The target is a restriction system protein Mrr-like N-terminal domain-containing protein from Burkholderiaceae.

Target sequence (residues unprefixed below): MCIPLSPEVVETLKSLDRIPDSQADIPRSIANELLTHGLAYESRTGGSINMTSAGRMWLNRCADY

Starting antibody Fv (heavy chain H:, light chain L:, each numbered sequentially): VH: EVQLQQSGAELVRAGSSVKMSCKASGYTFTISETNWVKQRPGQGLEWIGYILDQMGIIKYNEKFKGKTTLTVDKSSSTAYMQLRSLTSEDSAVYFCARTDYSPTPEEKIYWGQGTTLTVSS VL: DISMTQGTSSLSARLGDRVTISCRASQDIRRRLNWYQQKPDGTVSLLIYYADNLESGVPSRFSGSGSGTDYSLTISTLEQEDIATYFCQQISVSTTTFGGGTKLEIK

Folding the sequences together gives this model.
């Protein structure tokens, strides 16, 4: 099921796709939305946010049709 | 640990159709995607298409559009591929590969054992 | 479409050798690349996902590297059980494609 995401959340997810060392400042509300939907996860130390396999699926299957 | 069991070998006549299956066992409550892959004897792997089961999203390799229909039965955790208007060029081993998407970074990809299709004239 | 080229279709090496198999994409795939092993009996399994992540249960002698368009699978010390054909796959776009495969033989 393709969860509808706002354009700013989608752009944030796309920026996380530029792995491995993205350290972009992410507004907490956007980060929480990605974390709540399981599209991203926090590092062990809580310092960074990276994409899950579900997040990668959303970009490749939902954003690209 | 998910395991995929594909249907048995098929010997069919040219011009007919065949429908093969790929059944998943184990835990399957995640969003899953089934890809189908063709391998002719002594050749490499050729992607046919995928079906993302709970979303109804299907993507075909253009070479197989019109040749192939992908479906899924969620209640039995079984994906199906139908090939029609069979020719000798369709003789190959066909694999299913299932990807389970999760809130973890790991890719979870499982392959079936393959189904051998032989098309006779 | 993104085409994938594996530089050699066949490679011979001796037991204990370090073996490197290459894979080149026609455009930047941002490390969205998997490596698969196909044993002689036809069995296919995932070795490496996202360029350099070792799948659970895969021996540590396997590793992946690369970025942009150029990627490699390395076997640090070749063993008899590593006789197989190795395929790369780009997963950068939904229209996924495989490399042509590299058959590894013991010499």

All structures and binding changes here are computed predictions, not observations.

## Candidate 1

Q: H:I31 (CDR-H1) packs against M57, H:Y101 (CDR-H3) against S53 and M57, and L:R30 (CDR-L1) forms a salt bridge with D17. Do H:I31R, H:Y101R and L:R30S together favour binding or disfavour it?

A: They strongly disfavour predicted binding, and no reliable pose emerges. Charges beside nonpolar M57 and removal of the salt bridge could each contribute. The starting design remains the template.

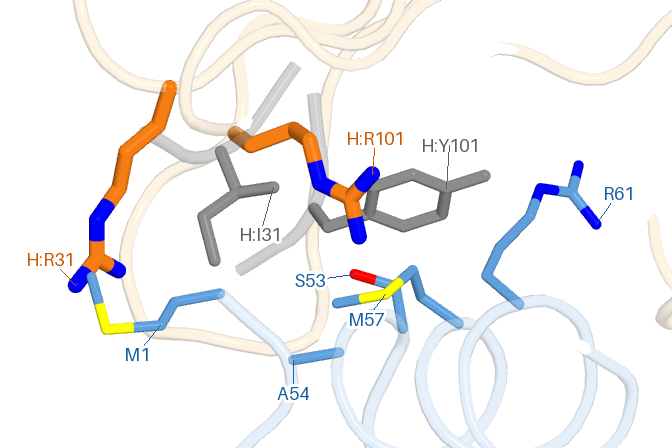
H:Y101R and H:I31R overlaid on the template's pose near S53, A54 and M57, with old side chains gray, new ones orange and target residues blue. In every panel, a dashed line is a polar contact in that particular model; the description keeps to bonds found in a majority of the models.

## Candidate 2

Q: L:S92 (CDR-L3) only grazes N60. What's the binding verdict on L:S92L?

A: Indifferent: no real change is predicted. Leucine also just grazes N60, apparently finding little to bury against, and L:I91 loses its backbone hydrogen bond to N60. The template stays.

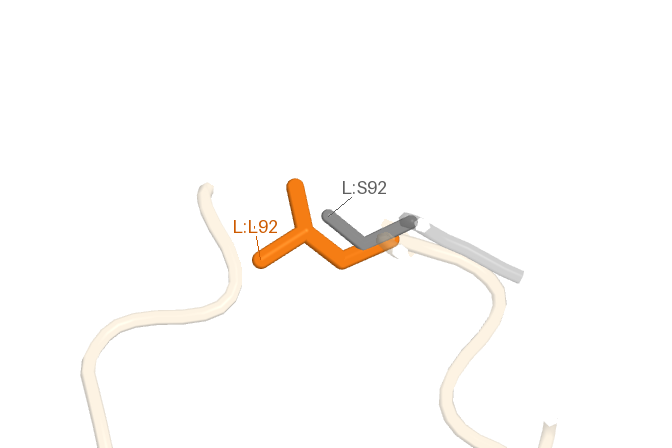
L:S92L, with no target residue close enough to draw.

## Candidate 3

Q: H:I31 contacts M57. In CDR-H3, the H:S102 backbone hydrogen-bonds to S53 and A54, while H:P105 rests on Y41 and bonds to R56 through its backbone. If the template acquires H:I31V, H:S102N and H:P105V, which way would binding move?

A: Sharply downward, most likely. The predicted placement becomes uncertain. Replacing the serine and rigid proline may distort the loop, but no edit can be singled out. None is kept.

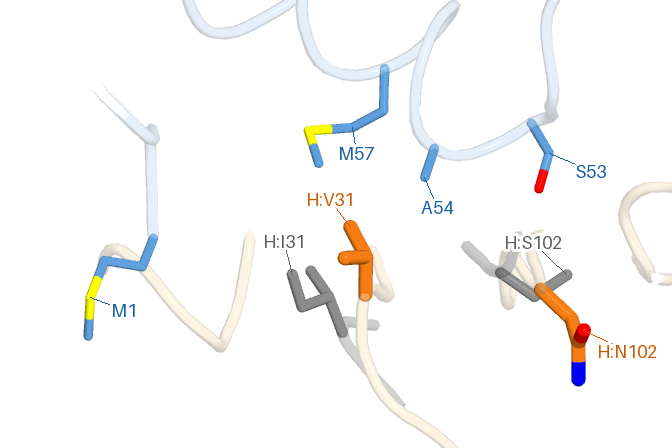
H:I31V and H:S102N overlaid on the template's pose near S53, A54 and M57.

## Candidate 4

Q: H:L52 (CDR-H2) lies against R61, H:Y101 against S53 and M57, and H:S102 bonds to S53 and A54. Would H:L52N, H:Y101L and H:S102Y help or hurt the interaction?

A: They are predicted to hurt badly, leaving no trustworthy pose. Reduced nonpolar packing or crowding at H:102 could be responsible. The template stands.

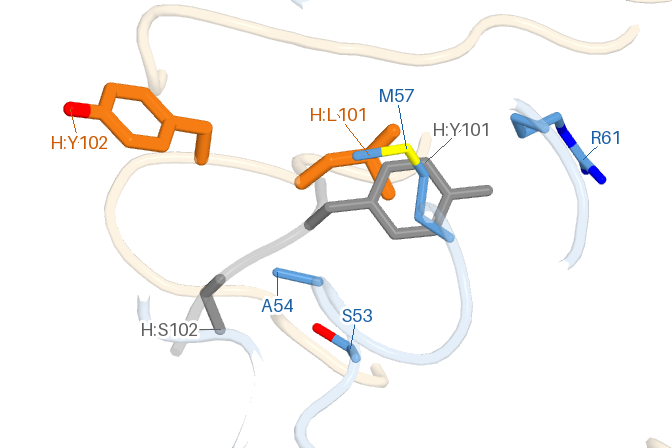
H:Y101L and H:S102Y overlaid on the template's pose near S53, A54, M57 and R61.

## Candidate 5

Q: H:P103 (CDR-H3) sits against G38. Is H:P103Y deleterious to binding?

A: No; it is predicted to be advantageous. Tyrosine still covers G38, while H:Q54 gains a backbone hydrogen bond with M1 and H:I57 now contacts R61. Glycine has no side chain, so it plausibly leaves room for a flat ring. This becomes the template.

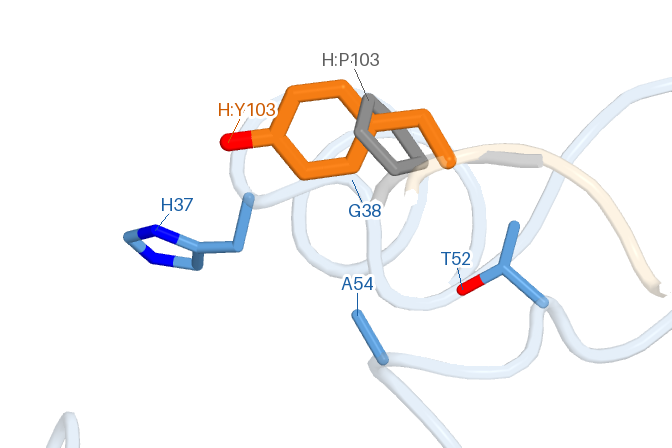
H:P103Y near target residues H37, G38, T52 and A54.

## Candidate 6

Q: H:Y101 packs against S53 and M57. How does binding shift, if at all, with H:Y101H?

A: Predicted binding shifts far downward, and the pose becomes unreliable. This lone edit shows that the position matters: a smaller, more polar ring probably covers M57 poorly. Tyrosine stays.

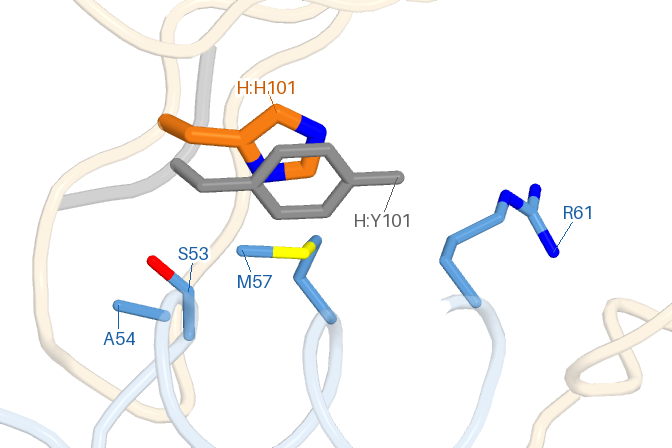
H:Y101H overlaid on the template's pose near S53, A54, M57 and R61.

## Candidate 7

Q: L:R32 (CDR-L1) forms a salt bridge with D17. Does L:R32Y favour binding or disfavour it?

A: It favours predicted binding. Tyrosine hydrogen-bonds to D17 and packs against D17, R56 and N60, likely repaying the lost salt bridge while removing a positive charge near R56. Elsewhere, hydrogen bonds form from L:R30 to N60, L:I91 to R61 and H:M55 to M1, while the H:Q54–M1, H:I57–R61 and H:L52–M57 contacts disappear. The edit joins the template.

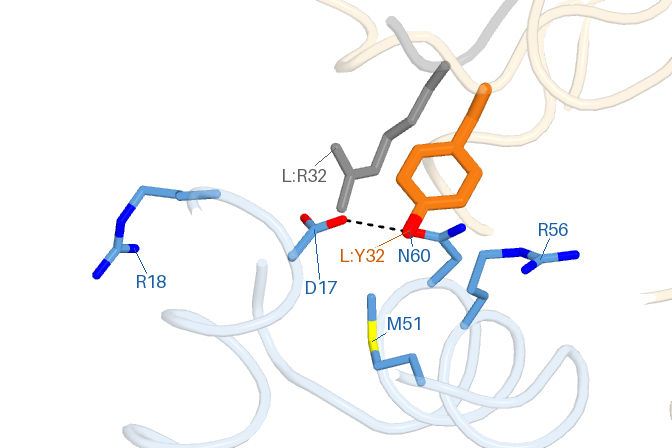
L:R32Y near D17, R56 and N60.

## Candidate 8

Q: H:E106 (CDR-H3) and L:V93 (CDR-L3) make backbone hydrogen bonds to S53 and R61 respectively, and L:S92 brushes N60. What's the verdict on H:E106I, L:S92N and L:V93L?

A: Unfavourable: much weaker predicted binding, with no dependable pose. The old bonds use backbone atoms, so the contacts offer no clear explanation. The template is unchanged.

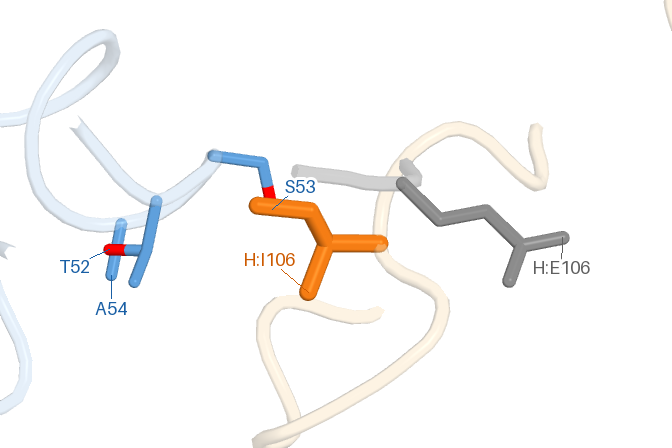
H:E106I overlaid on the template's pose near T52, S53 and A54.

## Candidate 9

Q: H:I57 (CDR-H2) has only marginal contact with C2. If the template acquires H:I57L, where would binding go?

A: Probably nowhere; the prediction stays flat. Leucine packs against C2 and R61, but the two similarly nonpolar isomers seem to serve equally well. Isoleucine is retained.

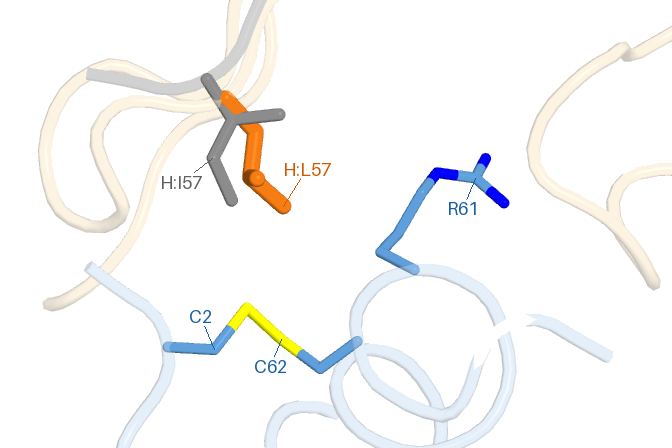
H:I57L near C2, R61 and C62.

## Candidate 10

Q: H:T104 (CDR-H3) hydrogen-bonds to S53 through its backbone. Would H:T104D help or hurt?

A: Hurt, and greatly, in the prediction. Aspartate preserves the S53 bonding, so the contacts do not explain the drop. A charge may be costly here, or threonine's branched side chain may shape the loop. Threonine stays.

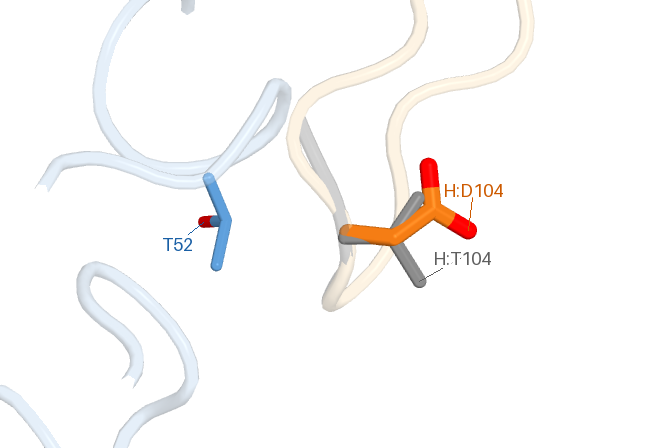
H:T104D beside T52.

## Candidate 11

Q: H:Y101 covers S53, A54 and M57; L:Y32 bonds to D17 and packs against D17, R56 and N60; the L:V93 backbone bonds to R61. Are H:Y101V, L:Y32L and L:V93S deleterious?

A: Yes, severely so in the prediction, which settles on no firm pose. Losing both aromatic rings is a plausible cause, though the edits are not separated. None carries forward.

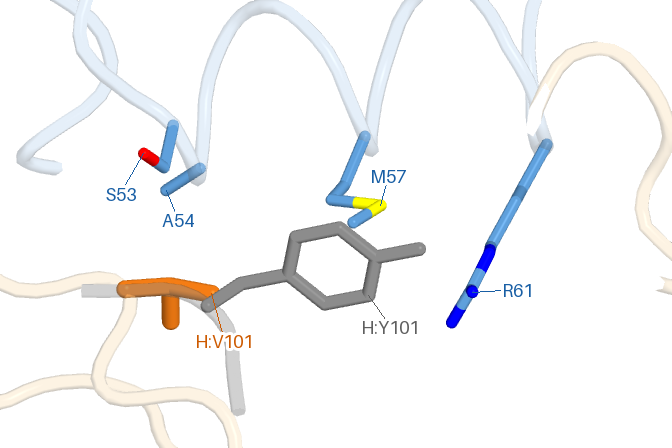
H:Y101V near S53, A54, M57 and R61.

## Candidate 12

Q: H:I31 contacts M57, H:E107 (CDR-H3) forms a salt bridge with R56, and L:S94 (CDR-L3) skims N60 and R61. How does binding shift with H:I31Y, H:E107L and L:S94K?

A: It is predicted to shift upward. H:Y31 covers both A54 and M57. L:K94 lies along R61, hydrogen-bonds to the A63 backbone and forms a salt bridge with D64. H:L107 gives up the R56 bridge and hardly reaches S53. Elsewhere, H:Y50 bonds to R61, and H:L52 and H:I57 regain their packing, while H:P105 loses its R56 bond and H:M55 its packing on M1.

The broader ring and new charge pair may outweigh the losses, but no single edit can be credited. All three enter the template.

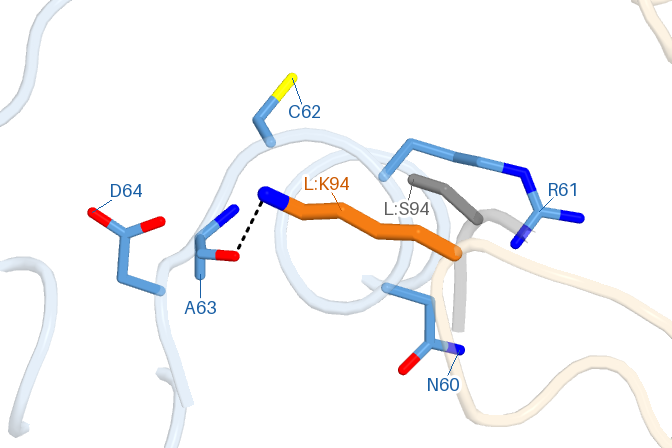
L:S94K near R61, A63 and D64.

## Candidate 13

Q: H:I57 packs against R61 and H:Y101 against S53 and M57. L:Y32 bonds to D17 and R56 and rests against both, as well as N60. Do H:I57T, H:Y101Q and L:Y32N favour binding or disfavour it?

A: They heavily disfavour predicted binding. H:T57 holds no lasting contact, H:Q101 lies against A54 and M57, and L:N32 makes only a hydrogen bond to N60. Despite new contacts such as H:T99 with M57, the smaller polar side chains probably bury too little surface. The template holds.

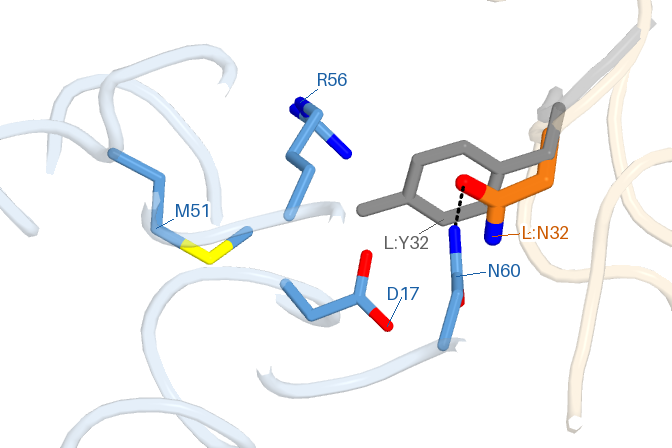
L:Y32N near D17, R56 and N60.

## Candidate 14

Q: H:I57 contacts R61, L:Y32 spans D17, R56 and N60, and L:Y50 (CDR-L2) packs against R56. What's the verdict on H:I57V, L:Y32M and L:Y50K?

A: Unfavourable: weaker predicted binding. H:V57 moves to Y65, L:M32 keeps only the R56 packing, and L:K50 has no stable partner. H:Y31 gains contacts, but H:L52 and H:M55 leave M57. Methionine cannot reproduce tyrosine's hydrogen bonds and lysine may repel R56; either could contribute. These edits are dropped.

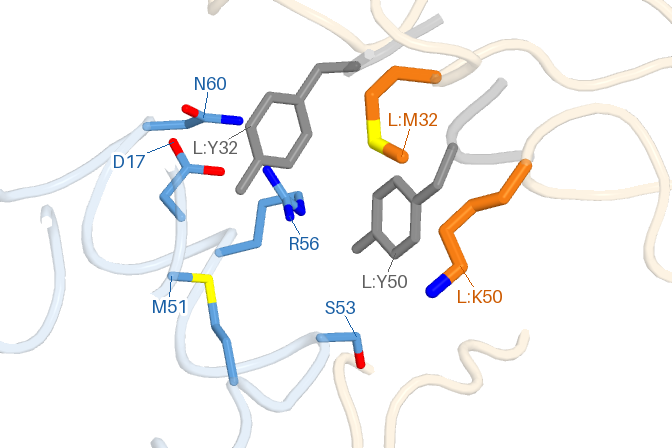
L:Y32M and L:Y50K near D17, R56 and N60.

## Candidate 15

Q: H:Y103 now covers G38 and A54. If the template acquires H:Y103F, which way would binding move?

A: Neither way, most likely; the prediction is about level. Phenylalanine keeps the same contacts, suggesting that the ring matters and the hydroxyl is dispensable. The template keeps tyrosine.

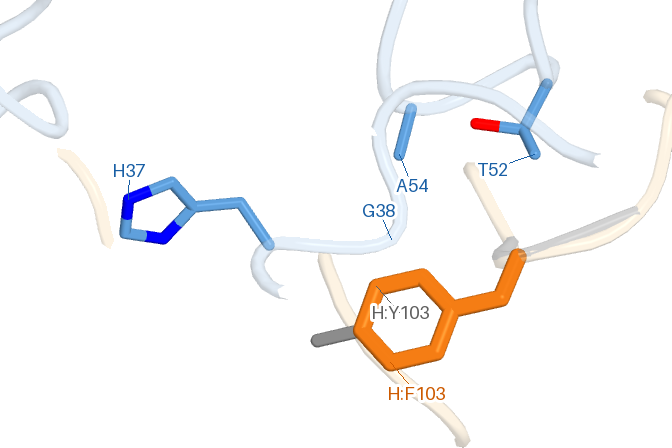
H:Y103F near G38, T52 and A54.

## What the predictions favour

The best design is candidate 12, carrying H:I31Y, H:P103Y, H:E107L, L:R32Y and L:S94K. Its modelled interface is confident, and it is predicted to bind far better than the start.

Final sequence: VH: EVQLQQSGAELVRAGSSVKMSCKASGYTFTYSETNWVKQRPGQGLEWIGYILDQMGIIKYNEKFKGKTTLTVDKSSSTAYMQLRSLTSEDSAVYFCARTDYSYTPELKIYWGQGTTLTVSS VL: DISMTQGTSSLSARLGDRVTISCRASQDIRRYLNWYQQKPDGTVSLLIYYADNLESGVPSRFSGSGSGTDYSLTISTLEQEDIATYFCQQISVKTTTFGGGTKLEIK

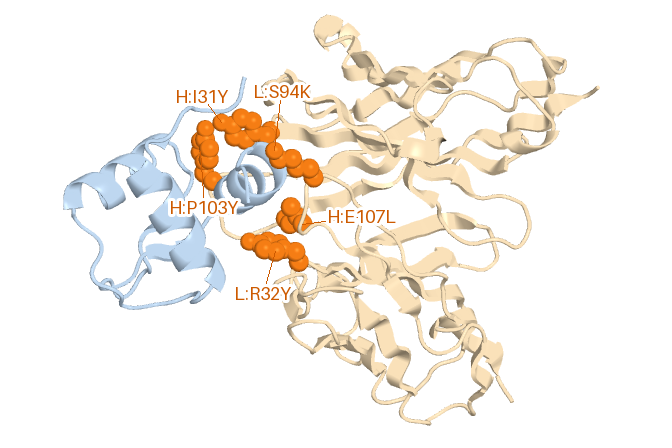
The final complex, with the target pale blue, the binder pale orange and side chains that differ from the start as orange spheres.

The predictions favour aromatic rings around the target helix that carries S53 to R61: tyrosine at H:101 over M57, tyrosine or phenylalanine at H:103 over G38 and A54, and tyrosine at L:32, where it combines packing with hydrogen bonds to D17 and R56. H:Y31 on M57 and L:K94 opposite D64 also fit, though their support comes only from a combined change.

The favoured design keeps the CDR-H3 backbone bonded to S53 and A54, H:P105 on Y41, L:Y50 on R56, and nonpolar CDR-H2 side chains against M57 and R61. It also retains the salt bridges from H:E33 to R61 and L:R30 to D17.

The clearest edits to avoid are H:Y101H and H:T104D, each predicted to be very costly alone. Every other candidate replacing H:Y101, H:S102 or L:Y32 also weakens predicted binding, although always alongside other edits. Leucine at L:92 or H:57 brings no predicted gain.